The target is the histidine protein kinase SLN1.

Target sequence: GPGDISHLRVLVAEDNLVNQEVISRMLKQEGITNLTMACNGAKAIDFVKESIENNENFDLIFMDVQMPEVDGLKATKMIRKNLQYNKPIIALTAFADESNVKECLNSGMSGFITKPISKTNIKKVLVEFLSN

Starting nanobody, numbered sequentially along its chain: QVQLVESGGGLVQPGGSLRLSCVDSRSVSSSYEKNWYRQAPGKERELVAALTKGGSTSYADSVKGRFTISRDNAKNTVYLQMRDLKPEDTAVYYCNLINFELGAFAPWGQGTQVTVSS

Modelled complex:
């Protein structure tokens, strides 16, 4: 598996409570113990801003693309541009056709996972984006 | 993480040609879809050309017939051949790569400046 990731700070933005529980459990099974859950895009932006102000930056963000009001693409653009956050942001998306994937890329995402989320996909992301 | 280095930009007169190159420093580009984007001052970054893993190409309407995307997998390089350049082509040009199996994007590089001016 990945190197020692227990100390890493992870943010998940997901508006569906069941999906929040699923991804939280999978991350904990992989050894993540410092997990923050945002229920929408606006809260995700707020948490990133607070983390930077407190010098407690997140090491990885999982960002659901389809959220009401402030969707994941808009949230990512604001986090990249307005907050200068430069660590990985991984899209959680129901749609992985080329057009949607390219929108994720252009918004500032580092990668994507197609829903439904699996333990295999979570593990691949942790290996690709957090281990050296 | 894939790291990208763009080059080949410069100052050119209208009607001129340039060939941009993008080298993948970690030699994984053969498995990725390859894209060129550009960003003019004060504008959003826009897709210019794409080359799928299977070799299909697509282009923005503004550059069709003038720009050609190609690759050399042995050199881990993607090219953008630009002909009949116009002042509106002035921008910083970026390549990017998508691995659809891994769900991974290459980090954005520094880009290469293209300036079309008389």
């Amino acid at each position: 598996g990945p190197g020692d990731i227990s100390h890493l700070r992870v943010l998940v933005a997901e508006d569906n409570l069941v999906n929040q529980e699923v991804i939280s459990r999978m991350l904990k099974q992989e050894g993540i113990t410092n997990l923050t859950m945002a229920c929408n895009g606006a809260k995700a932006i707020d948490f990133v801003k607070e983390s930077i102000e407190n010098n407690e930056n997140f090491d990885l963000i999982f960002m659901d693309v389809q959220m009401p009001e402030v969707d994941g693409l808009k949230a990512t653009k604001m986090i990249r541009k307005n907050l200068q956050y430069n660590k990985p942001i991984i899209a959680l998306t129901a749609f992985a056709d080329e057009s949607n994937v390219k929108e994720c890329l252009n918004s500032g995402m580092s990668g994507f996972i197609t829903k439904p989320i699996s333990k295999t996909n979570i593990k691949k992301v942790l290996v690709e984006f957090l281990s050296n | 993480q894939v790291q990208l280095v763009e080059s080949g930009g410069g100052l050119v007169q209208p009607g001129g040609s340039l060939r941009l190159s993008c080298v993948d420093s970690r030699s994984v580009s053969s498995s990725y879809e390859k894209n060129w984007y550009r960003q003019a001052p004060g504008k959003e970054r826009e897709l210019v050309a794409a080359l799928t893993k299977g070799g299909s190409t697509s282009y923005a309407d503004s550059v069709k017939g003038r720009f050609t995307i190609s690759r050399d997998n042995a050199k881990n390089t993607v090219y953008l051949q630009m002909r009949d350049l116009k002042p509106e082509d002035t921008a910083v040009y970026y390549c990017n790569l998508i691995n659809f199996e891994l769900g991974a994007f290459a980090p954005w590089g520094q880009g290469t400046q293209v300036t079309v001016s008389s």

All structures and binding changes here come from a computational model of the interface, and none is measured.

## Position 104 in CDR3

Which direction does predicted binding move with Ala104Asp? Downward. The binder's alanine only grazes the target's Ser110, Gly111, Phe112, Glu128 and Phe129. Aspartate puts a negative charge near the target's Glu128, and repulsion probably outweighs a new hydrogen bond from binder Trp108 to the backbone of target Leu105. The starting design remains the parent sequence.

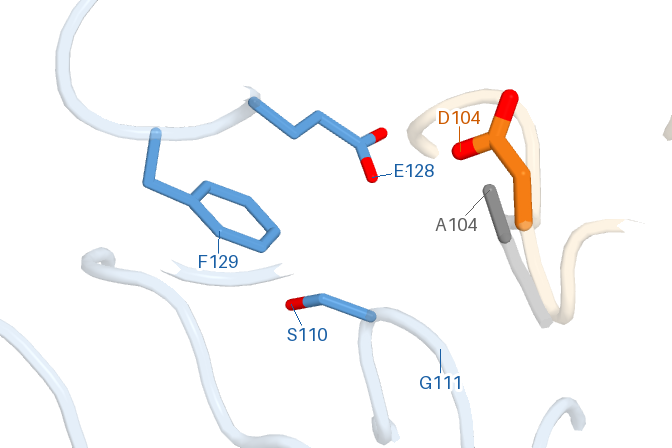
Ala104Asp beside target Ser110, Gly111, Glu128 and Phe129, with the old side chain gray, the new one orange and the target's residues blue. Dashes in these pictures mark polar contacts in a single prediction; the discussion ignores those that don't recur across predictions.

## Positions 33 and 96

What's the predicted binding verdict on Glu33Asn with Asn96Tyr? Very unfavorable. In the parent, Glu33 in CDR1 forms a salt bridge with the target's Lys102, while Asn96 in CDR3 rests against the target's Leu105. The mutant cannot be placed reliably on the target. Lost charge or added bulk could be responsible, and neither substitution is kept.

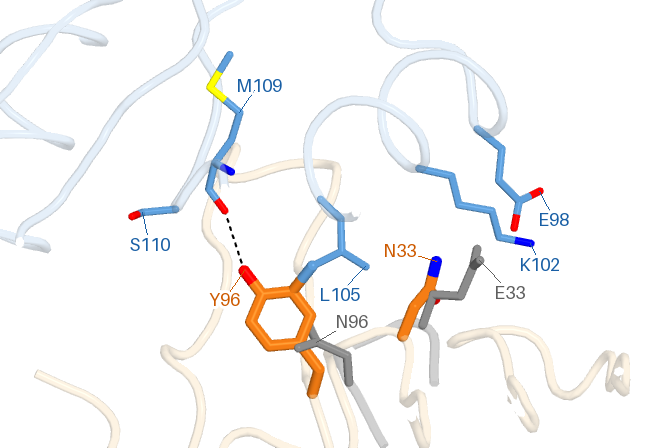
Asn96Tyr and Glu33Asn near target Glu98, Lys102 and Leu105.

## Positions 35 and 100

Does predicted binding survive Asn35Gly and Phe100Trp intact? Yes, and it improves. In CDR3, Phe100 lies against the target's helical Glu98 and Val101, and the larger tryptophan also reaches target Phe112. In CDR1, glycine gives up a marginal contact with target Lys102, while framework Glu44 gains a salt bridge to target Lys77. Broader aromatic packing is a plausible cause, though the substitutions are not separated. Both enter the parent sequence.

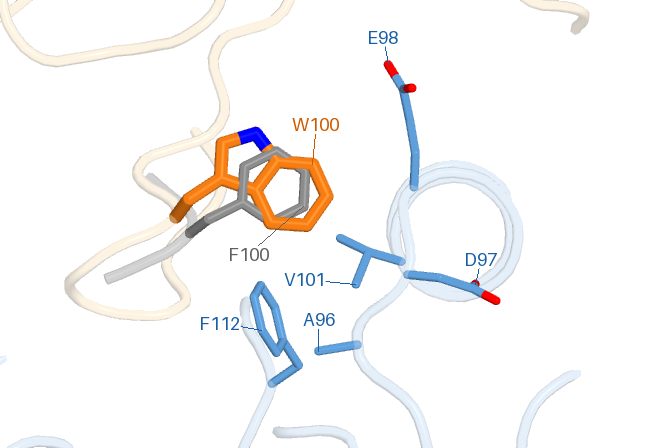
Phe100Trp with target Glu98, Val101 and Phe112.

## Positions 53 and 104

Is Lys53Val with Ala104Lys something I'd regret ordering? No, it is predicted to improve binding. Position 53 in CDR2 makes no lasting target contact with either side chain. The binder's Lys104 forms a salt bridge with the target's Glu128, hydrogen-bonds to its backbone and lies against target Phe129. Together with the aspartate result, this suggests a preference for positive charge here, although Val53 may contribute. Both are carried forward.

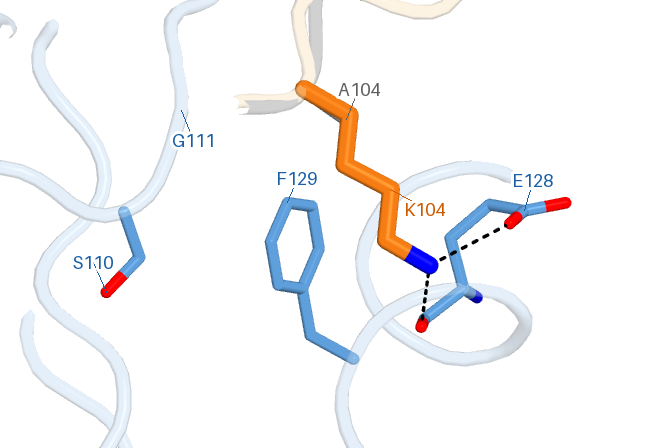
Ala104Lys with target Glu128 and Phe129.

## Position 50 in CDR2

Does Ala50Trp give better predicted affinity than the parent sequence has? Yes, better affinity. Alanine scarcely reaches the target's Lys102, whereas the tryptophan ring packs against it, a pairing that suits lysine's long hydrocarbon stem. Binder Glu33, Leu47 and Ile98 lose their contacts with that lysine, but Tyr37 and Arg45 gain contacts with target Asn106, and Ile98 with target Val101. The exchange appears worthwhile, and Trp50 joins the parent.

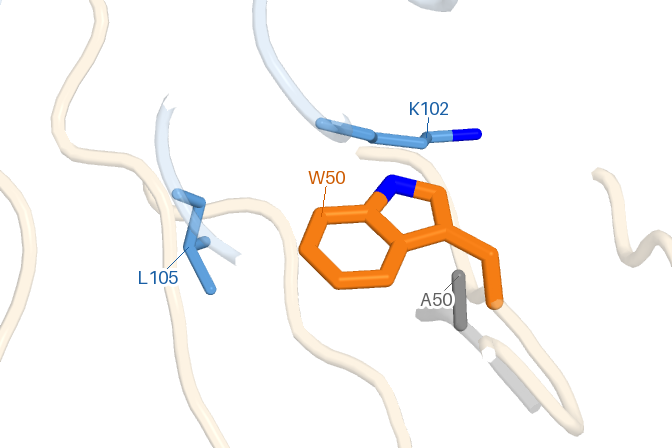
Ala50Trp with target Lys102 and Leu105.

## Position 33 in CDR1

Which way does predicted binding move with Glu33His? Sharply downward. The binder's Glu33 now has no salt bridge and sits near the like-charged target Glu98, so replacing it might seem harmless. Histidine makes no stable contact, while binder Leu47 gains one with target Lys102 and Trp100 with target Asp97. These contacts do not explain the drop. Glu33 stays.

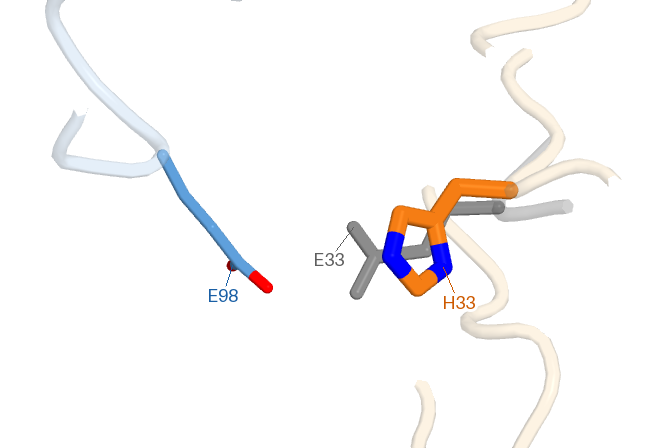
Glu33His near target Glu98.

## Positions 96 and 103

What's the verdict on Asn96Ile with Gly103Leu? Much weaker predicted binding. In the parent's CDR3, Asn96 touches the target's Leu105, and Gly103 makes a backbone hydrogen bond with the strand residue Phe112 of the target. The mutant yields no dependable bound structure. Leucine may obstruct the close approach that glycine allows, but Ile96 could also be at fault. Both are dropped.

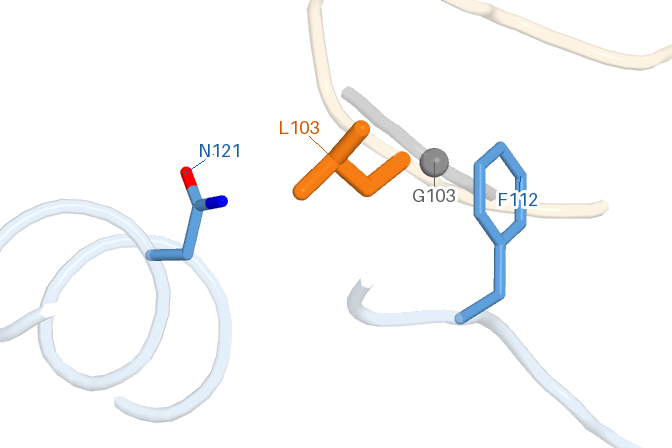
Gly103Leu near target Phe112 and Asn121.

## Positions 33 and 52

Does predicted binding come through Glu33Tyr and Thr52Lys intact? No, it weakens greatly. The local chemistry looks attractive: tyrosine removes a negative charge near the target's Glu98, and lysine in CDR2 turns a glancing contact with that glutamate into a salt bridge. The contacts therefore leave the result unexplained, though this mutant shares the loss of binder Glu33 with earlier poor performers. The parent is unchanged.

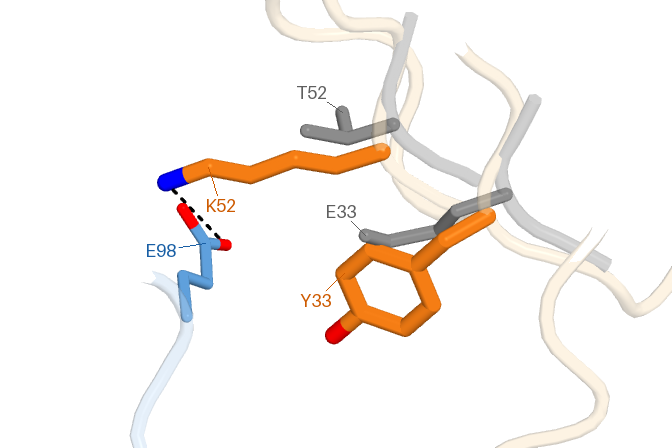
Thr52Lys and Glu33Tyr around target Glu98.

## Position 58 in CDR2

Would I regret ordering Ser58Thr? Not really; predicted binding is about the same. Serine and threonine both just brush the target's Lys102, so the extra methyl group seems to find little to do. The parent keeps Ser58.

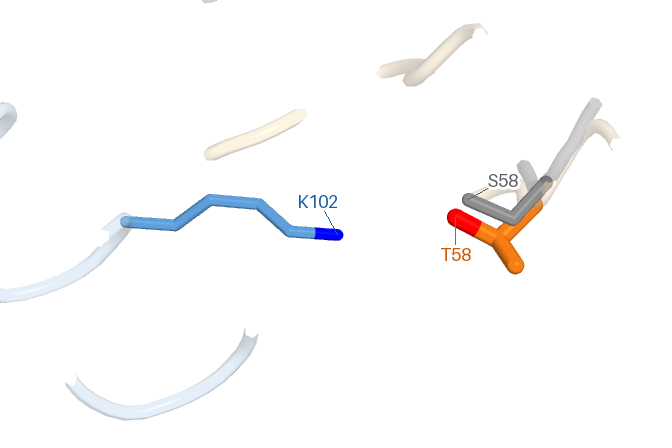
Ser58Thr near target Lys102.

## Positions 50 and 100

Do Trp50Ala and Trp100Tyr give better predicted affinity than the parent has? No, poorer affinity. Alanine gives up the ring packing on target Lys102, although binder Glu33 regains its salt bridge there. Of Trp100's contacts with target Ala96, Glu98, Val101 and Phe112, tyrosine retains only Val101. Returning to Ala50 already undoes an earlier gain, so tyrosine's own cost is uncertain. Both tryptophans stay.

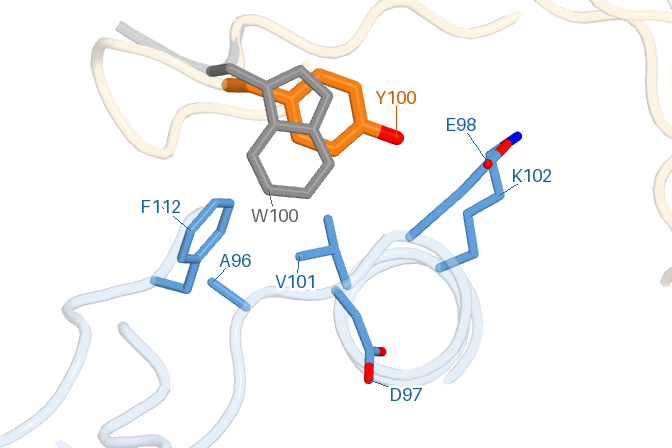
Trp100Tyr with target Ala96, Glu98, Val101 and Phe112.

## Position 105 in CDR3

In which direction does Phe105Ile move predicted binding? Steeply downward. The binder's Phe105 sits between helix and strand, against the target's Val101, Cys104, Leu105, Met109, Ser110, Gly111 and Phe112, and its backbone hydrogen-bonds to Ser110. With isoleucine, the model finds no convincing complex. A shorter, branched side chain probably cannot fill the space as the flat ring does. Phe105 is retained.

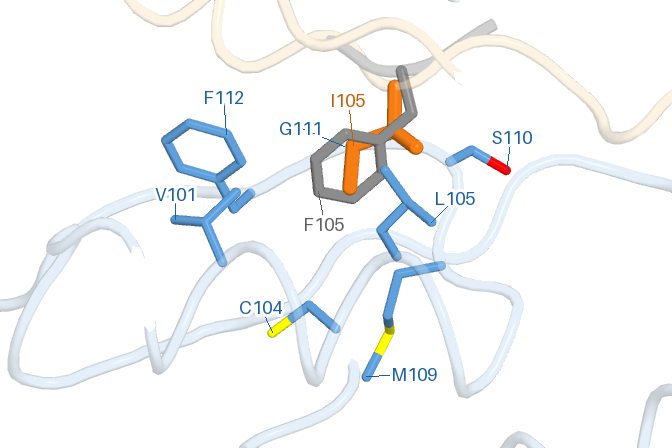
Phe105Ile among target Val101, Cys104, Leu105, Met109 and Phe112.

## Positions 102 and 105

How are Leu102Val and Phe105Val judged for predicted binding? Very unfavorably. In the parent's CDR3, Leu102 rests on the target's Glu128 and Phe105 fills the hollow between helix and strand. Shrinking both leaves no trustworthy binding arrangement. Given the isoleucine result, losing the ring may be enough, so little can be said about Val102. Neither is adopted.

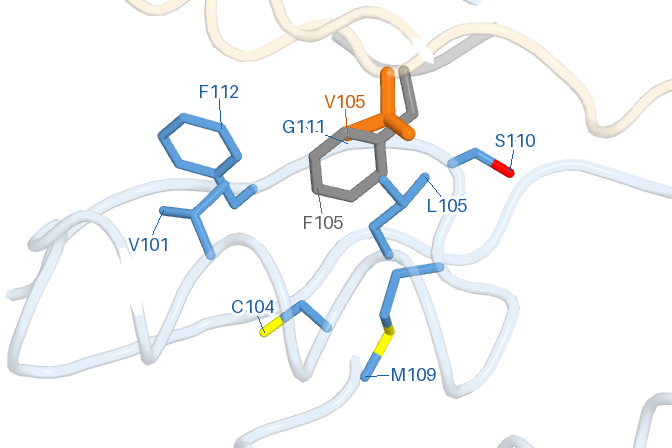
Phe105Val among target Val101, Cys104, Leu105, Met109 and Phe112.

## Position 97 in CDR3

Does predicted binding survive Leu97Ile? Yes, essentially intact. Either side chain makes only slight contact with the target's Leu105, so moving the branch point apparently matters little. The parent keeps Leu97.

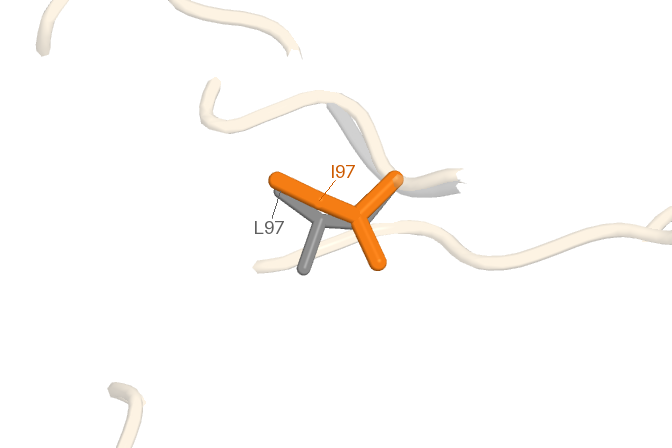
Leu97Ile, with no target residue close enough to be drawn.

## Positions 96 and 105

Is Asn96Asp with Phe105Tyr an order I'd regret? Probably; predicted binding gets much worse. Tyrosine keeps the phenylalanine's contacts and adds a hydrogen bond to the backbone of target Val101, while aspartate still lies against target Leu105. Burying a hydroxyl or a charge on this oily surface could be costly, since each must shed water, but the pair does not reveal which matters. Both are discarded.

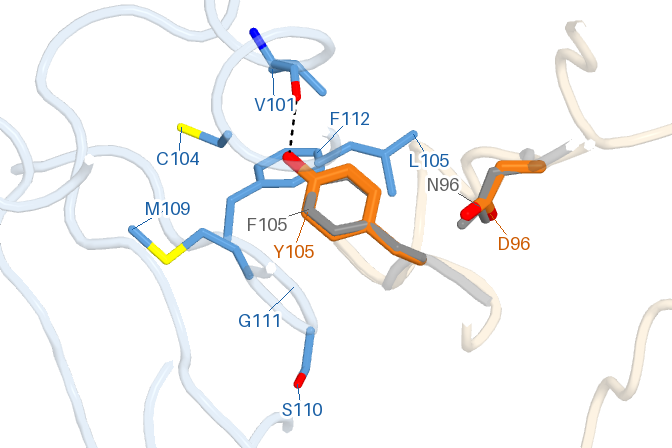
Phe105Tyr and Asn96Asp near target Val101, Cys104, Leu105 and Phe112.

## Positions 50 and 98

Do Trp50Ala and Ile98Ala raise predicted affinity above the parent's? No, it is far poorer. The binder loses tryptophan's packing on target Lys102 and, in CDR3, isoleucine's packing on target Val101 and Leu105. Its Trp100 also shifts from target Ala96 and Glu98 toward Lys102. The drop exceeds the earlier difference between Ala50 and Trp50, suggesting that Ile98 supplies useful hydrophobic bulk. The parent stands.

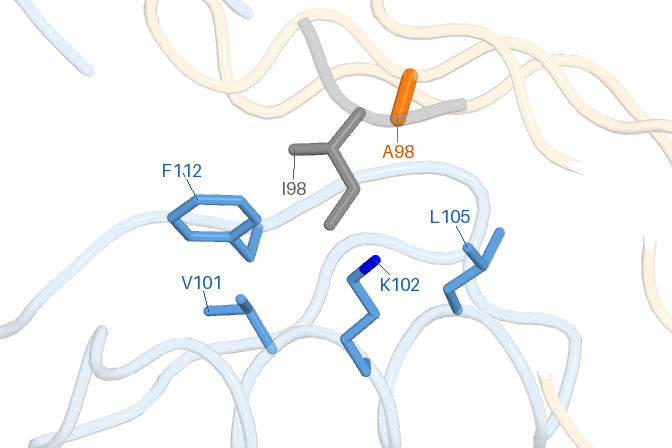
Ile98Ala with target Val101, Lys102 and Leu105.

## Positions 50 and 97

Where does predicted binding go with Trp50Leu and Leu97Val? Downward. Leu50 only skims the target's Glu98 and Lys102, and Val97 loses a faint contact with target Leu105. Binder Glu33 recovers its salt bridge to Lys102, but Tyr37 and Arg45 lose contacts with target Asn106. This resembles the Ala50 arrangement and points to the missing ring, though valine's share is unknown. Neither is kept.

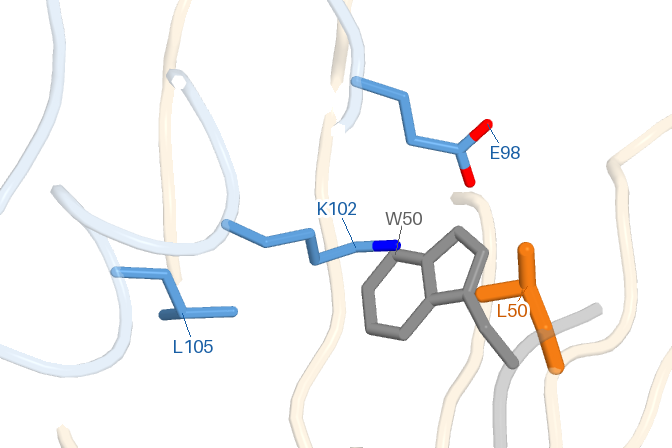
Trp50Leu near target Glu98, Lys102 and Leu105.

## Position 97 and glycine

What's the predicted binding verdict on Leu97Gly? Favorable: stronger binding. Glycine, like leucine, is only marginally in contact with target Leu105, and binder Trp100 loses its contact with target Ala96. The contacts do not account for the gain, although added backbone freedom might help CDR3 settle. Gly97 enters the parent sequence.

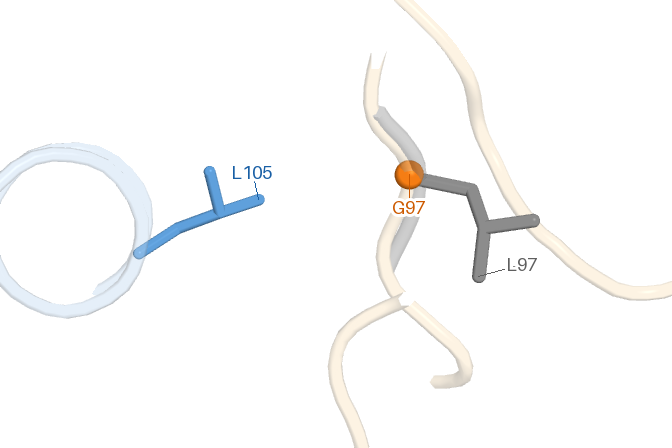
Leu97Gly near target Leu105.

## CDR3 positions 102 and 105

Does predicted binding withstand Leu102Ile and Phe105Gly? No, it weakens severely. Glycine keeps the backbone hydrogen bond to target Ser110 but loses all the ring's packing, and Ile102 only grazes target Lys124 and Glu128. Binder Tyr37 and Asn96 also come away from target Leu105. The emptied hollow is the likeliest cause, though Ile102 is not tested alone. Both are rejected.

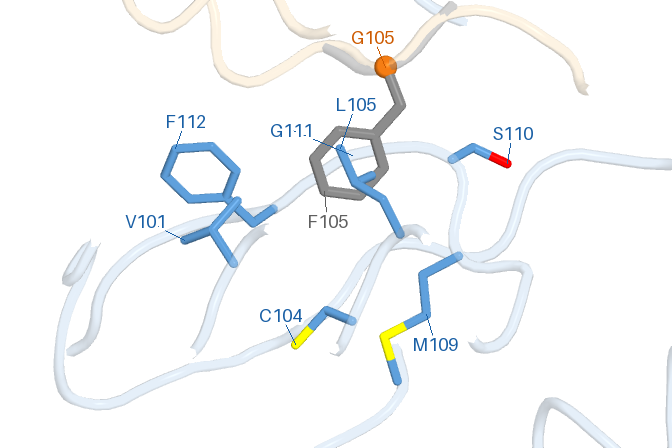
Phe105Gly among target Val101, Cys104, Leu105, Ser110 and Phe112.

## What the predictions favor

The best design carries Asn35Gly, Ala50Trp, Lys53Val, Leu97Gly, Phe100Trp and Ala104Lys. It has a confidently modelled interface and is predicted to bind far better than the starting nanobody.

Final sequence: QVQLVESGGGLVQPGGSLRLSCVDSRSVSSSYEKGWYRQAPGKERELVAWLTVGGSTSYADSVKGRFTISRDNAKNTVYLQMRDLKPEDTAVYYCNGINWELGKFAPWGQGTQVTVSS

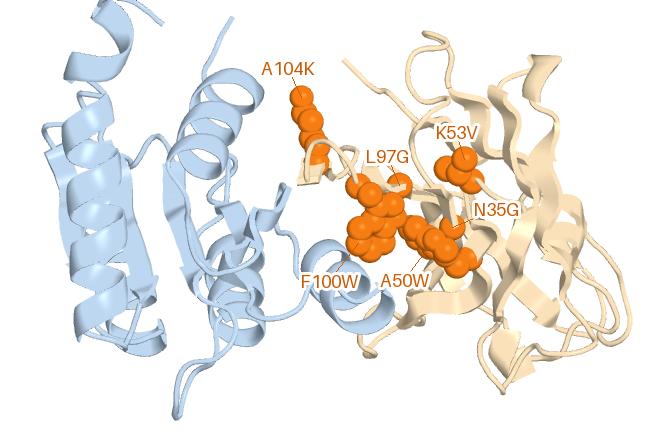
The final complex, with the target pale blue, the binder pale orange and side chains that differ from the start as orange spheres.

The predictions favor a binder that covers the target's hydrophobic surface around Val101, Leu105 and Phe112. Binder Phe105 is central, supported by Ile98 and Trp100, while the backbones of Gly103 and Phe105 hydrogen-bond to target Phe112 and Ser110. Around this core, the favored design places a large aromatic ring at binder position 50 against target Lys102 and a positive side chain at 104 beside target Glu128. Framework Tyr37, Arg45 and Trp108 meet the target helix at Leu105 and Asn106, and Glu44 pairs with target Lys77. Glycine is preferred to leucine at binder position 97, and Glu33 is best retained, both for reasons the contacts leave open.

On the binder, the predictions argue against negative charge at 104, smaller side chains at 50 or 98, and replacing Phe105. Changes to Asn96, Leu102 or Gly103 also call for caution, although these appear only in paired substitutions.